# Side-chain swaps in a minibinder against a Bathyarchaeota metallopeptidase domain protein

The target was a metallopeptidase domain-containing protein from an unclassified Candidatus Bathyarchaeota organism, possibly a single domain of the full protein.

Target sequence: MDRTRGFNDIFLLVKKAVYNSLGRRRVGLMLGLSDLPSNVAAYYTPGVIILNRKVLDKLRREVKDQRLFNSYLFHILLHEYLHSLGYDEGYAGELCYMVCRENLGDEHPATMMARYGISTVIPSLKNVEESLEEMTEPTLGKVELVKNFDSENVTYLA

The site consisted mostly of loops and strands, and was bound in the models by an 87-residue minibinder.

Starting binder sequence: SLEEELKKELKKKAEELKENFKDEDLPSVTFPLKVGKYIFAINLKKEGPNDFQVELTFLDEDGNLSPSEGTFPAENVLDVLLELIDQ

Backbone model:
Amino acid sequence: MDRTRGFNDIFLLVKKAVYNSLGRRRVGLMLGLSDLPSNVAAYYTPGVIILNRKVLDKLRREVKDQRLFNSYLFHILLHEYLHSLGYDEGYAGELCYMVCRENLGDEHPATMMARYGISTVIPSLKNVEESLEEMTEPTLGKVELVKNFDSENVTYLA
Amino acid sequence: SLEEELKKELKKKAEELKENFKDEDLPSVTFPLKVGKYIFAINLKKEGPNDFQVELTFLDEDGNLSPSEGTFPAENVLDVLLELIDQ
């Protein structure tokens, strides 16, 4: 029921994996859900990771394997977390594969997604790319923030 | 007053960041702040020994994401936030 616990739990694993493999970390990121173009899994803007609700809903309908769903989330959140650390799309993809391999092994679904593409592991997500690296900011649908993510201490003033 | 509350919270966050990063150069930190109808992601980046820059991403209460406002020196963050909150 509580999707925010699932996102944060997986994100903690992502941060641990990146620290283990790269010695890098950052804190305080926010997570949002929004409607993005259907061929894009996620988007990073400074301080905020945005997951494409369209892709998540499709995955939820068509893939009943929770392990595979969690592997998708690990892969996508890892990719966006690497962007948040300053890596561009090409290098982020290479590091994403390396981090997945070192922490999960060559045959883990997240590692396979990072190496061969999401649709190789989840065919129903044909032509979905990990991130929209932006020349221009996309037109986003309404962004719904996920509570109790990395930045769980949103301070309320007034 | 809202300005006093904002100063207090920014000071609190500055102390938390100082404690978290006192032994290491940290490239980026984000802290969220909700003020009035806006939620801000305040992104602090160290550009040099005494050069701290801030980049804002913000959302209104309807979930509309506004483009980043560009970067500015961290010492200006209070004035920038007050200006944005005023409108």
């Amino acid at each position: 029921m509580d999707r925010t616990r699932g996102f944060n739990d997986i994100f903690l694993l992502v941060k641990k994996a990146v620290y283990n493999s790269l010695g890098r970390r950052r804190v305080g990121l926010m997570l949002g859900l929004s409607d993005l173009p259907s061929n894009v899994a996620a988007y990073y803007t400074p301080g905020v990771i945005i997951l494409n609700r369209k892709v998540l809903d499709k995955l939820r309908r068509e893939v009943k394997d929770q392990r595979l769903f969690n592997s998708y989330l690990f892969h996508i959140l890892l990719h966006e977390y690497l962007h948040s650390l300053g890596y561009d799309e090409g290098y982020a993809g290479e590091l994403c594969y390396m981090v997945c391999r070192e922490n999960l092994g060559d045959e883990h679904p997240a590692t396979m997604m990072a190496r061969y593409g999401i649709s190789t592991v989840i065919p129903s997500l044909k032509n979905v790319e990990e991130s929209l690296e932006e020349m221009t900011e996309p037109t986003l649908g309404k962004v719904e923030l996920v509570k109790n993510f990395d930045s769980e201490n949103v301070t309320y003033l007034a | 007053s809202l300005e006093e509350e904002l100063k207090k919270e920014l000071k609190k966050k500055a102390e938390e960041l100082k404690e978290n990063f006192k032994d290491e150069d940290l490239p980026s930190v984000t802290f969220p702040l909700k003020v009035g109808k806006y939620i801000f992601a305040i992104n602090l980046k160290k550009e040099g020994p005494n050069d701290f820059q801030v980049e804002l991403t913000f959302l209104d209460e309807d979930g509309n994401l506004s483009p980043s406002e560009g970067t500015f020196p961290a010492e200006n963050v209070l004035d920038v936030l007050l200006e944005l909150i005023d409108q």

On the target, the site included a basic loop (Arg24 to Arg26), a turn at Pro46 and Gly47, a hydrophobic stretch (Leu140, Val143, Leu145) and the C-terminal tail (Val154 to Ala158). All structures and binding outcomes were computed, not measured. Each step was compared with the baseline, the best design up to that point.

## Step 1: E55D

Binder Glu55, in strand 3, rested against target Pro46. The E55D variant was predicted to bind about as strongly as the baseline and was not kept. Aspartate still reached the proline, suggesting that this contact did not need the longer side chain.

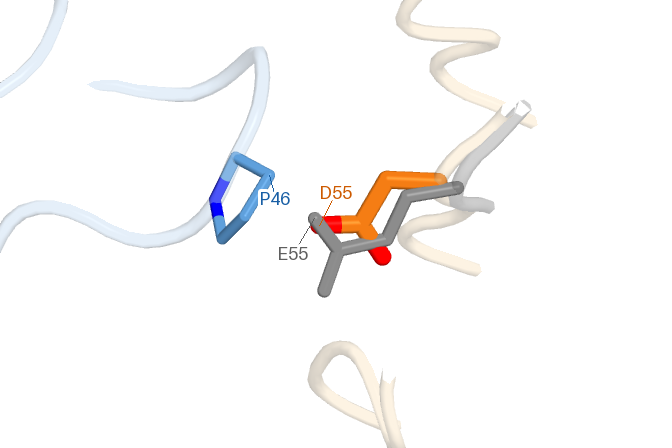
E55D beside target Pro46, with the old side chain in gray, the new one in orange and the target in blue. These views use one predicted model apiece and draw its polar contacts as dashes; the text goes by what most predictions agree on, which may be fewer bonds.

## Step 2: K13E and A41M

Binder Lys13, in helix 1, grazed target Asn153, while Ala41, in strand 2, lightly touched target Met30, Pro46, Gly47 and Val48. In the predictions, the pair fell far short of the baseline and was dropped.

The methionine pressed against target Met30, Gly47 and Val48, while binder Ile39 lost target Leu145 and binder Asn43 lost its hydrogen bonds to the turn. Crowding was a plausible cause, although the charge reversal at position 13 may have contributed.

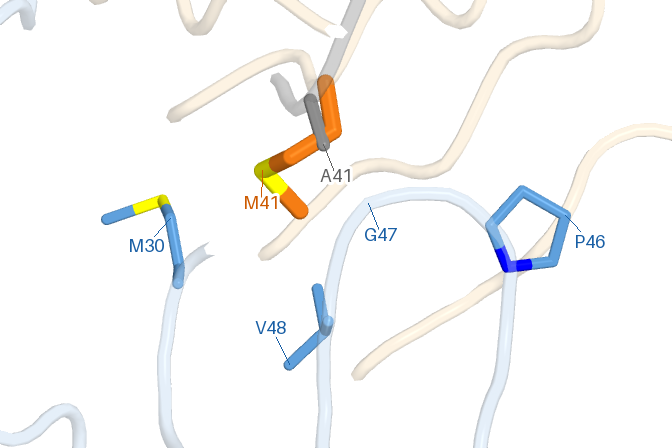
A41M with target Met30, Pro46, Gly47 and Val48.

## Step 3: L6W

Binder Leu6, in helix 1, lay against target Leu157. Swapped into the baseline, L6W impaired predicted binding and was discarded. Tryptophan kept that contact, but others shifted, with binder Asn43 bonding to target Arg26 instead of the turn. The large ring may have fitted the tail less well than leucine.

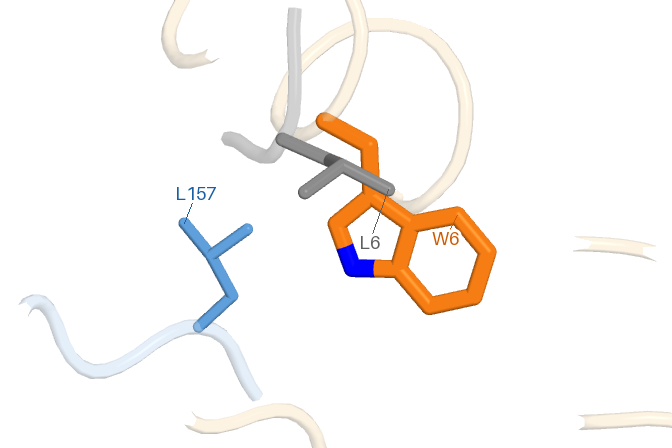
L6W with target Leu157.

## Step 4: P32F and T57H

Binder Pro32, in strand 1, contacted target Met30, Ser151 and Val154, and Thr57, in strand 3, hydrogen-bonded to the backbone of target Pro46. When both swaps were made, computed binding went down, so neither was kept.

Phenylalanine touched more of the target, and histidine retained the hydrogen bond while reaching target Thr45. However, binder Thr30 and Gly36 lost their backbone bonds to target Val27 and Leu157, respectively. The added bulk may have disturbed the pairing of the two backbones.

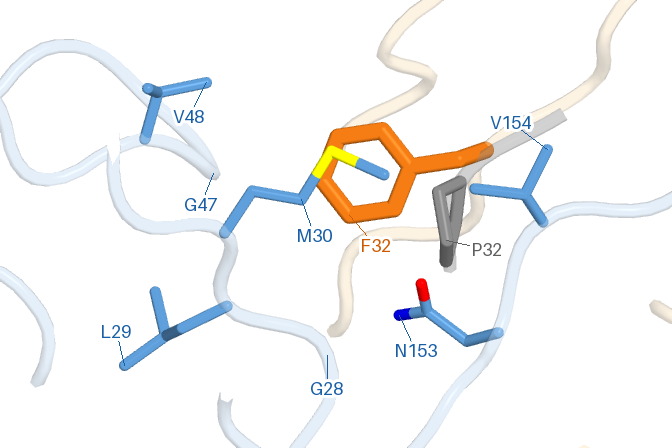
P32F with target Gly28, Leu29, Met30, Gly47, Asn153 and Val154.

## Step 5: T57Y and D62Y

Binder Thr57 bonded to the backbone of target Pro46, and loop residue Asp62 only brushed target Lys142. Predicted binding after these swaps was far worse than that of the baseline, which was retained. The complex could not be modeled reliably, so no contacts could explain the result or implicate either tyrosine.

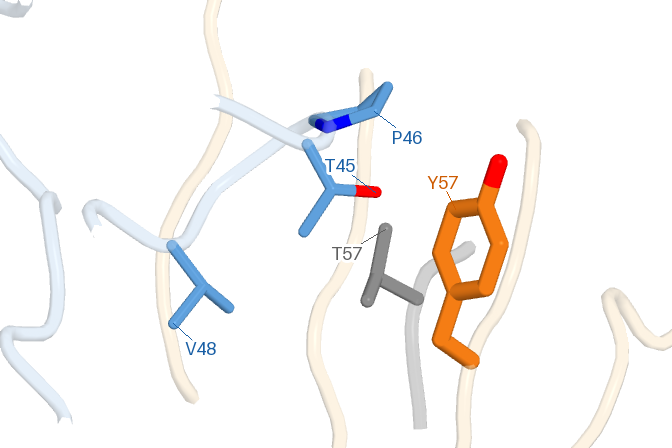
T57Y with target Thr45, Pro46 and Val48.

## Step 6: E9L and P27D

Binder Glu9, in helix 1, touched and hydrogen-bonded to target Thr155, whereas loop residue Pro27 had no consistent partner. The double variant appeared to bind more strongly in the models and became the baseline.

Leucine gave up the hydrogen bond but lay against target Thr155 and Leu157. Aspartate formed a salt bridge with target Arg24, a backbone bond with Arg25 and a contact with Leu85. Binder Ser28 and Asn43 also gained hydrogen bonds to target Arg26. Both hydrophobic cover for the tail and an acid at the basic loop could have helped, but their shares were not separated.

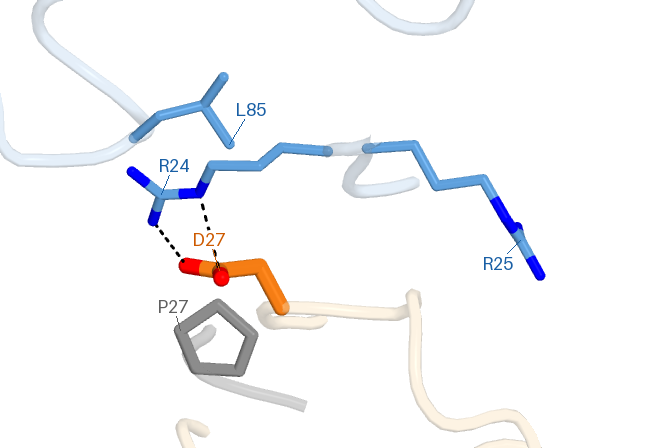
P27D with target Arg24, Arg25 and Leu85.

## Step 7: D27E and P32S

Binder Asp27 paired with target Arg24, and Pro32 met target Met30, Ser151, Val154 and Thr155. This pair of swaps roughly matched the baseline in predicted binding and was not adopted. Glutamate preserved the salt bridge, while serine touched only target Met30. Either acid seemed to serve at position 27, and the proline's wider contacts appeared dispensable.

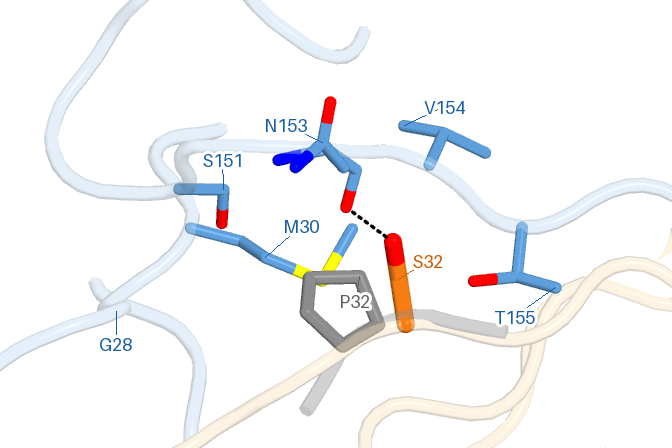
P32S with target Met30, Ser151, Val154 and Thr155.

## Step 8: S28Y

Binder Ser28, in strand 1, hydrogen-bonded to target Arg26 and paired with the backbone of Val27. Introduced into the baseline, S28Y left predicted binding essentially unaltered, and serine stayed. The ring lay against target Arg26 and Leu85, but binder Asp27 lost its contacts with target Arg25 and Leu85. Gains and losses may have canceled.

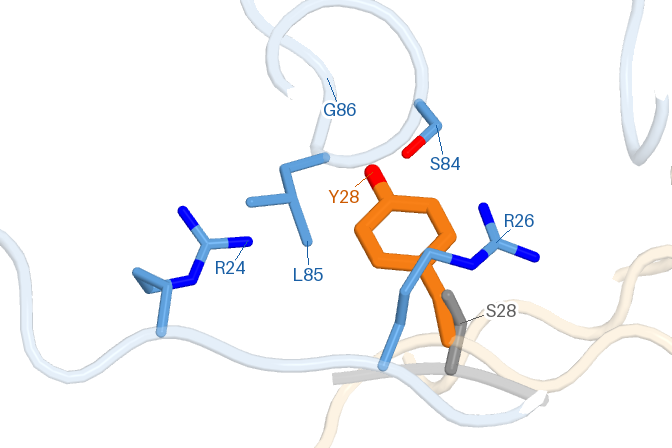
S28Y with target Arg24, Arg26, Ser84, Leu85 and Gly86.

## Step 9: N43P

Binder Asn43, in strand 2, hydrogen-bonded to target Arg26 and to the backbone of Pro46 and Gly47. With N43P, predicted binding fell sharply, and the swap was rejected. Proline still touched the turn but made none of these bonds. Losing every polar contact here, together with proline's poor fit in strands, probably accounted for the drop.

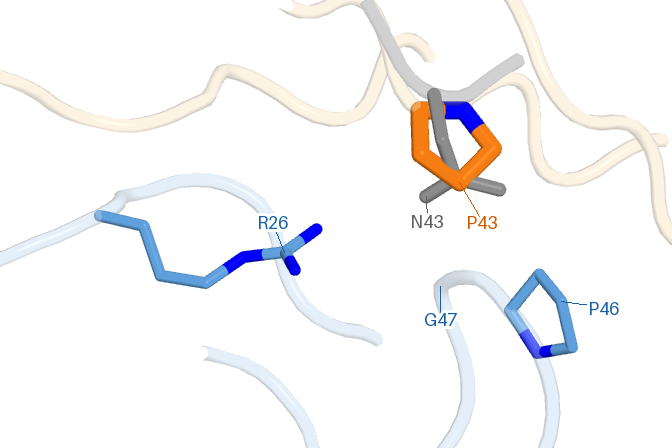
N43P with target Arg26, Pro46 and Gly47.

## Step 10: D25E

Binder Asp25, in a loop, formed a salt bridge with target Arg25 and a hydrogen bond with target Tyr19. Computed binding after D25E was on par with the baseline, which stood. Glutamate found no lasting partner, although binder Glu24 and Asp27 gained hydrogen bonds to target Arg25. The original contacts were perhaps minor, or these neighbors compensated.

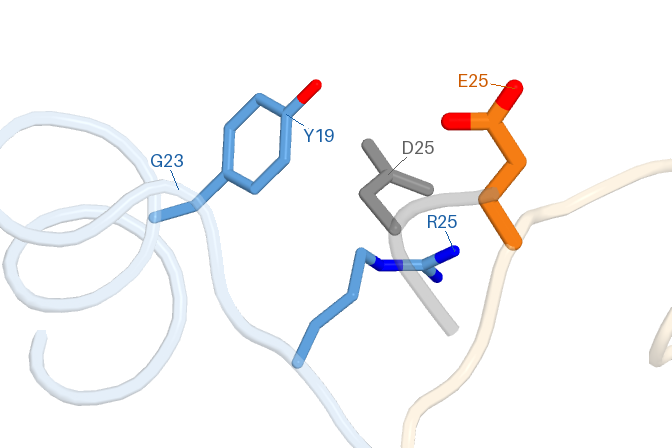
D25E with target Tyr19, Gly23 and Arg25.

## Step 11: L2I and K34R

Binder Leu2, in helix 1, made no regular contact. Lys34, in strand 1, leaned on target Tyr156 and paired with the backbone of Thr155 and Leu157. The variant was expected to bind about as strongly as the baseline and was set aside. The contacts were unchanged, probably because the hydrogen bonds at position 34 came from the main chain.

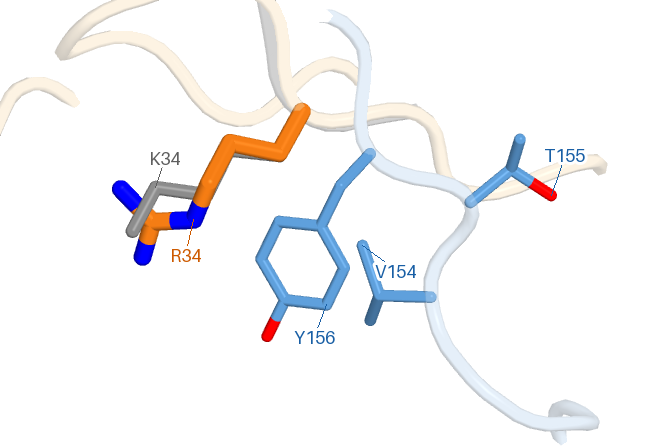
K34R with target Val154, Thr155 and Tyr156.

## Step 12: L6F and L65H

Binder Leu6 touched target Leu157, and Leu65, in strand 4, sat among target Thr45, Leu140 and Val143. Together, the swaps underperformed the baseline in the predictions and were dropped.

Phenylalanine kept the tail contact. Histidine gained a hydrogen bond to target Tyr43 but lost Val143, while binder Leu59 and Gly63 lost their links to target Leu145 and Val143. A polar ring may have suited this hydrophobic stretch poorly, though the aromatic residue at position 6 could also have been costly.

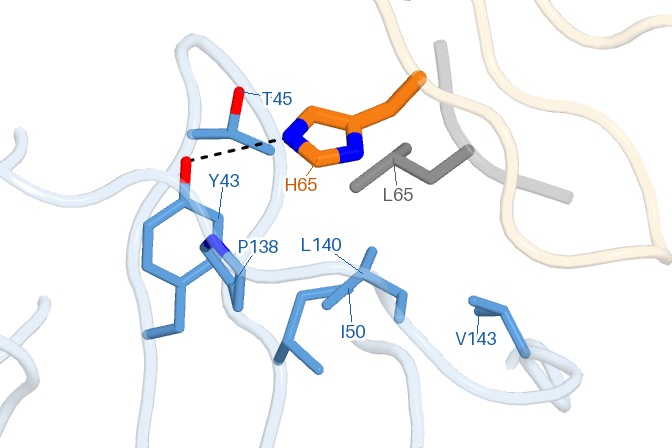
L65H with target Tyr43, Thr45, Leu140 and Val143.

## Step 13: N43D

Binder Asn43 still linked target Arg26 with the backbone of the turn. Placed in the baseline, N43D boosted predicted binding and was carried forward.

Aspartate lost the hydrogen bonds to target Pro46 and Gly47 but stayed against both, and it formed a salt bridge with Arg26. Binder Lys45 and Thr57 gained hydrogen bonds to target Ser84 and Thr45, although the lysine also approached the like charge of target Arg26. Because the swap added charge with little change in shape, the salt bridge was the likeliest source of the gain.

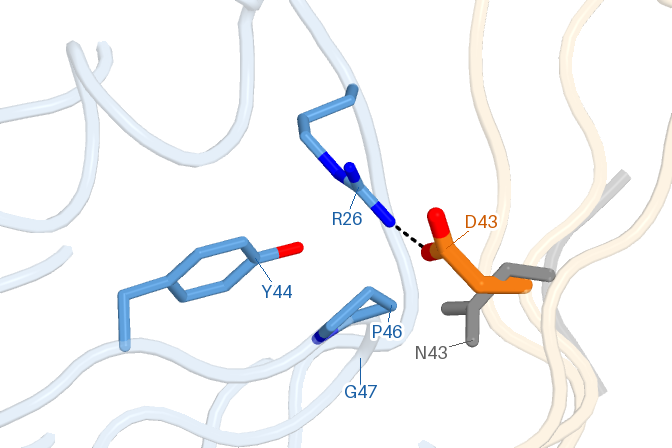
N43D with target Arg26, Tyr44, Pro46 and Gly47.

## Step 14: S28Y and S68P

Binder Ser28 now rested on target Arg26, and loop residue Ser68 on target Pro46. When both were swapped, predicted binding went up, and the variant became the baseline.

Tyrosine contacted target Arg26 and Leu85, and proline remained against Pro46. Binder Lys45 was no longer close to target Arg26 or bonded to Ser84. Proline may have stiffened its loop, or charge repulsion may have eased. S28Y alone had been neutral, but on an earlier baseline, so neither swap could be credited separately.

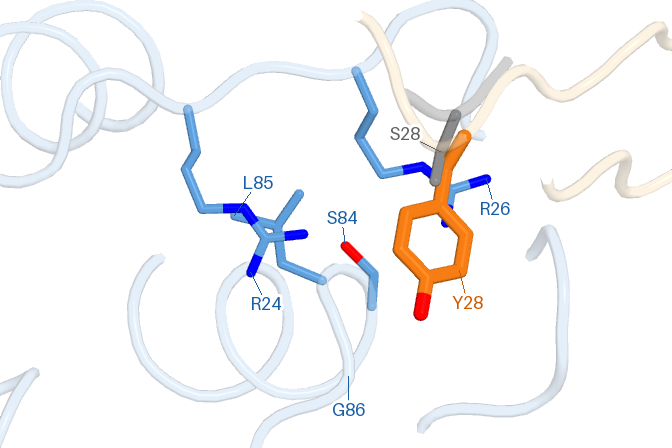
S28Y with target Arg24, Arg26, Ser84, Leu85 and Gly86.

## Step 15: E24V and A41V

Binder Glu24, in a loop, had no stable contact, and Ala41 sat against target Gly47. Modeled binding after these swaps was worse than that of the baseline, and both were discarded.

Position 24 remained unengaged. Val41 added target Met30 and Val48, but binder Phe31, Ile39 and Thr57 each lost a contact. As with methionine, a larger residue may have pushed the surfaces apart, although neither swap at position 41 was tested alone.

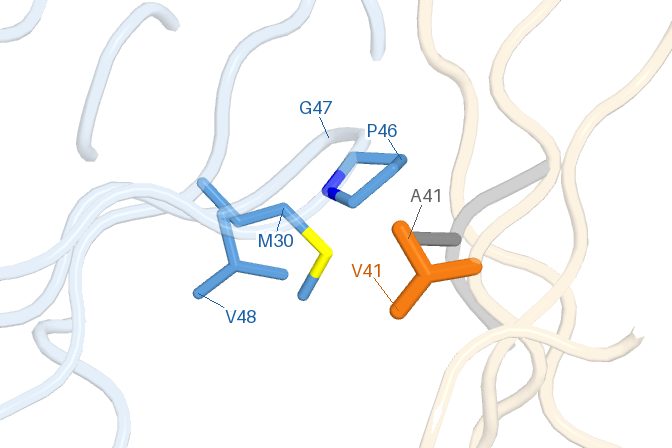
A41V with target Met30, Pro46, Gly47 and Val48.

## Step 16: D27N and L33A

Binder Asp27 formed the salt bridge with target Arg24, and Leu33, in strand 1, lay against target Thr155 and Leu157. The variant was predicted to bind far less strongly than the baseline and was not kept.

The salt bridge vanished, alanine only skimmed target Tyr156, and binder Leu6 and Leu9 both lost target Leu157. The loss of a charge pair and the loosening of the leucine cluster could each have contributed.

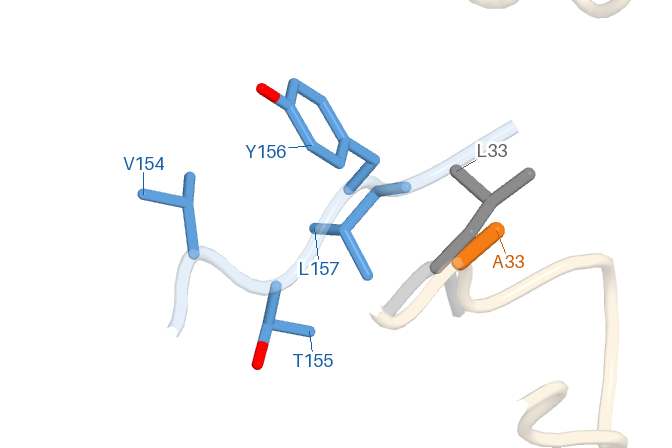
L33A with target Val154, Thr155, Tyr156 and Leu157.

## Step 17: E5Y and L6R

In binder helix 1, Glu5 grazed target Leu157 and Leu6 rested against it. The pair trailed the baseline in predicted binding and was dropped. Tyrosine made no persistent contact. Arginine still touched target Leu157 and bonded to the backbone of Ala158, but binder Leu9 lost target Thr155. A long, charged residue may have unsettled the leucine cluster.

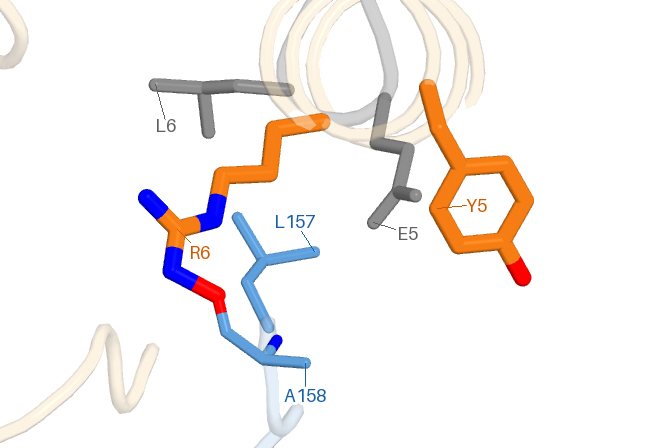
L6R and E5Y with target Leu157 and Ala158.

## The design carrying E9L, P27D, S28Y, N43D and S68P

The best design came from step 14. It was predicted to bind far better than the starting binder, and its interface was modeled with confidence.

Final binder sequence: SLEEELKKLLKKKAEELKENFKDEDLDYVTFPLKVGKYIFAIDLKKEGPNDFQVELTFLDEDGNLSPPEGTFPAENVLDVLLELIDQ

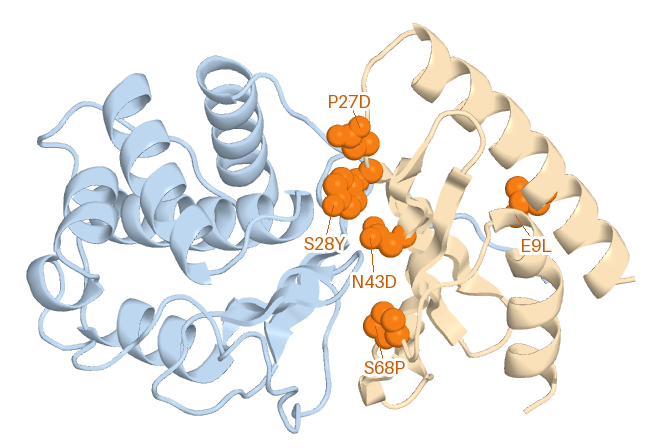
The final complex, with the target in pale blue, the binder in pale orange and the side chains that differ from the start as orange spheres.

## What the predictions favored

At the target's basic loop, the predictions favored acids: aspartate at binder position 43 facing Arg26, the only gain traced to a single swap, and aspartate or glutamate at 27 facing Arg24. Binder Tyr28 and Pro68 were favored as a pair.

Binder Thr30 and Lys34 supplied backbone pairing with target Val27 and the tail. The preferred hydrophobic residues were leucines, at binder positions 6, 9 and 33 around target Leu157 and at 65 against Leu140 and Val143, along with a small alanine at 41 opposite Gly47.

Conservative swaps at binder positions 2, 25, 34 and 55 made little difference. The predictions disfavored proline at 43 and tryptophan at 6. Less certainly, since these came in pairs, they also disfavored bulk at 32, 41 and 57, phenylalanine or arginine at 6, histidine at 65, and removing the charge at 27 while shortening 33. Extra local contacts generally did not pay when contacts elsewhere were lost.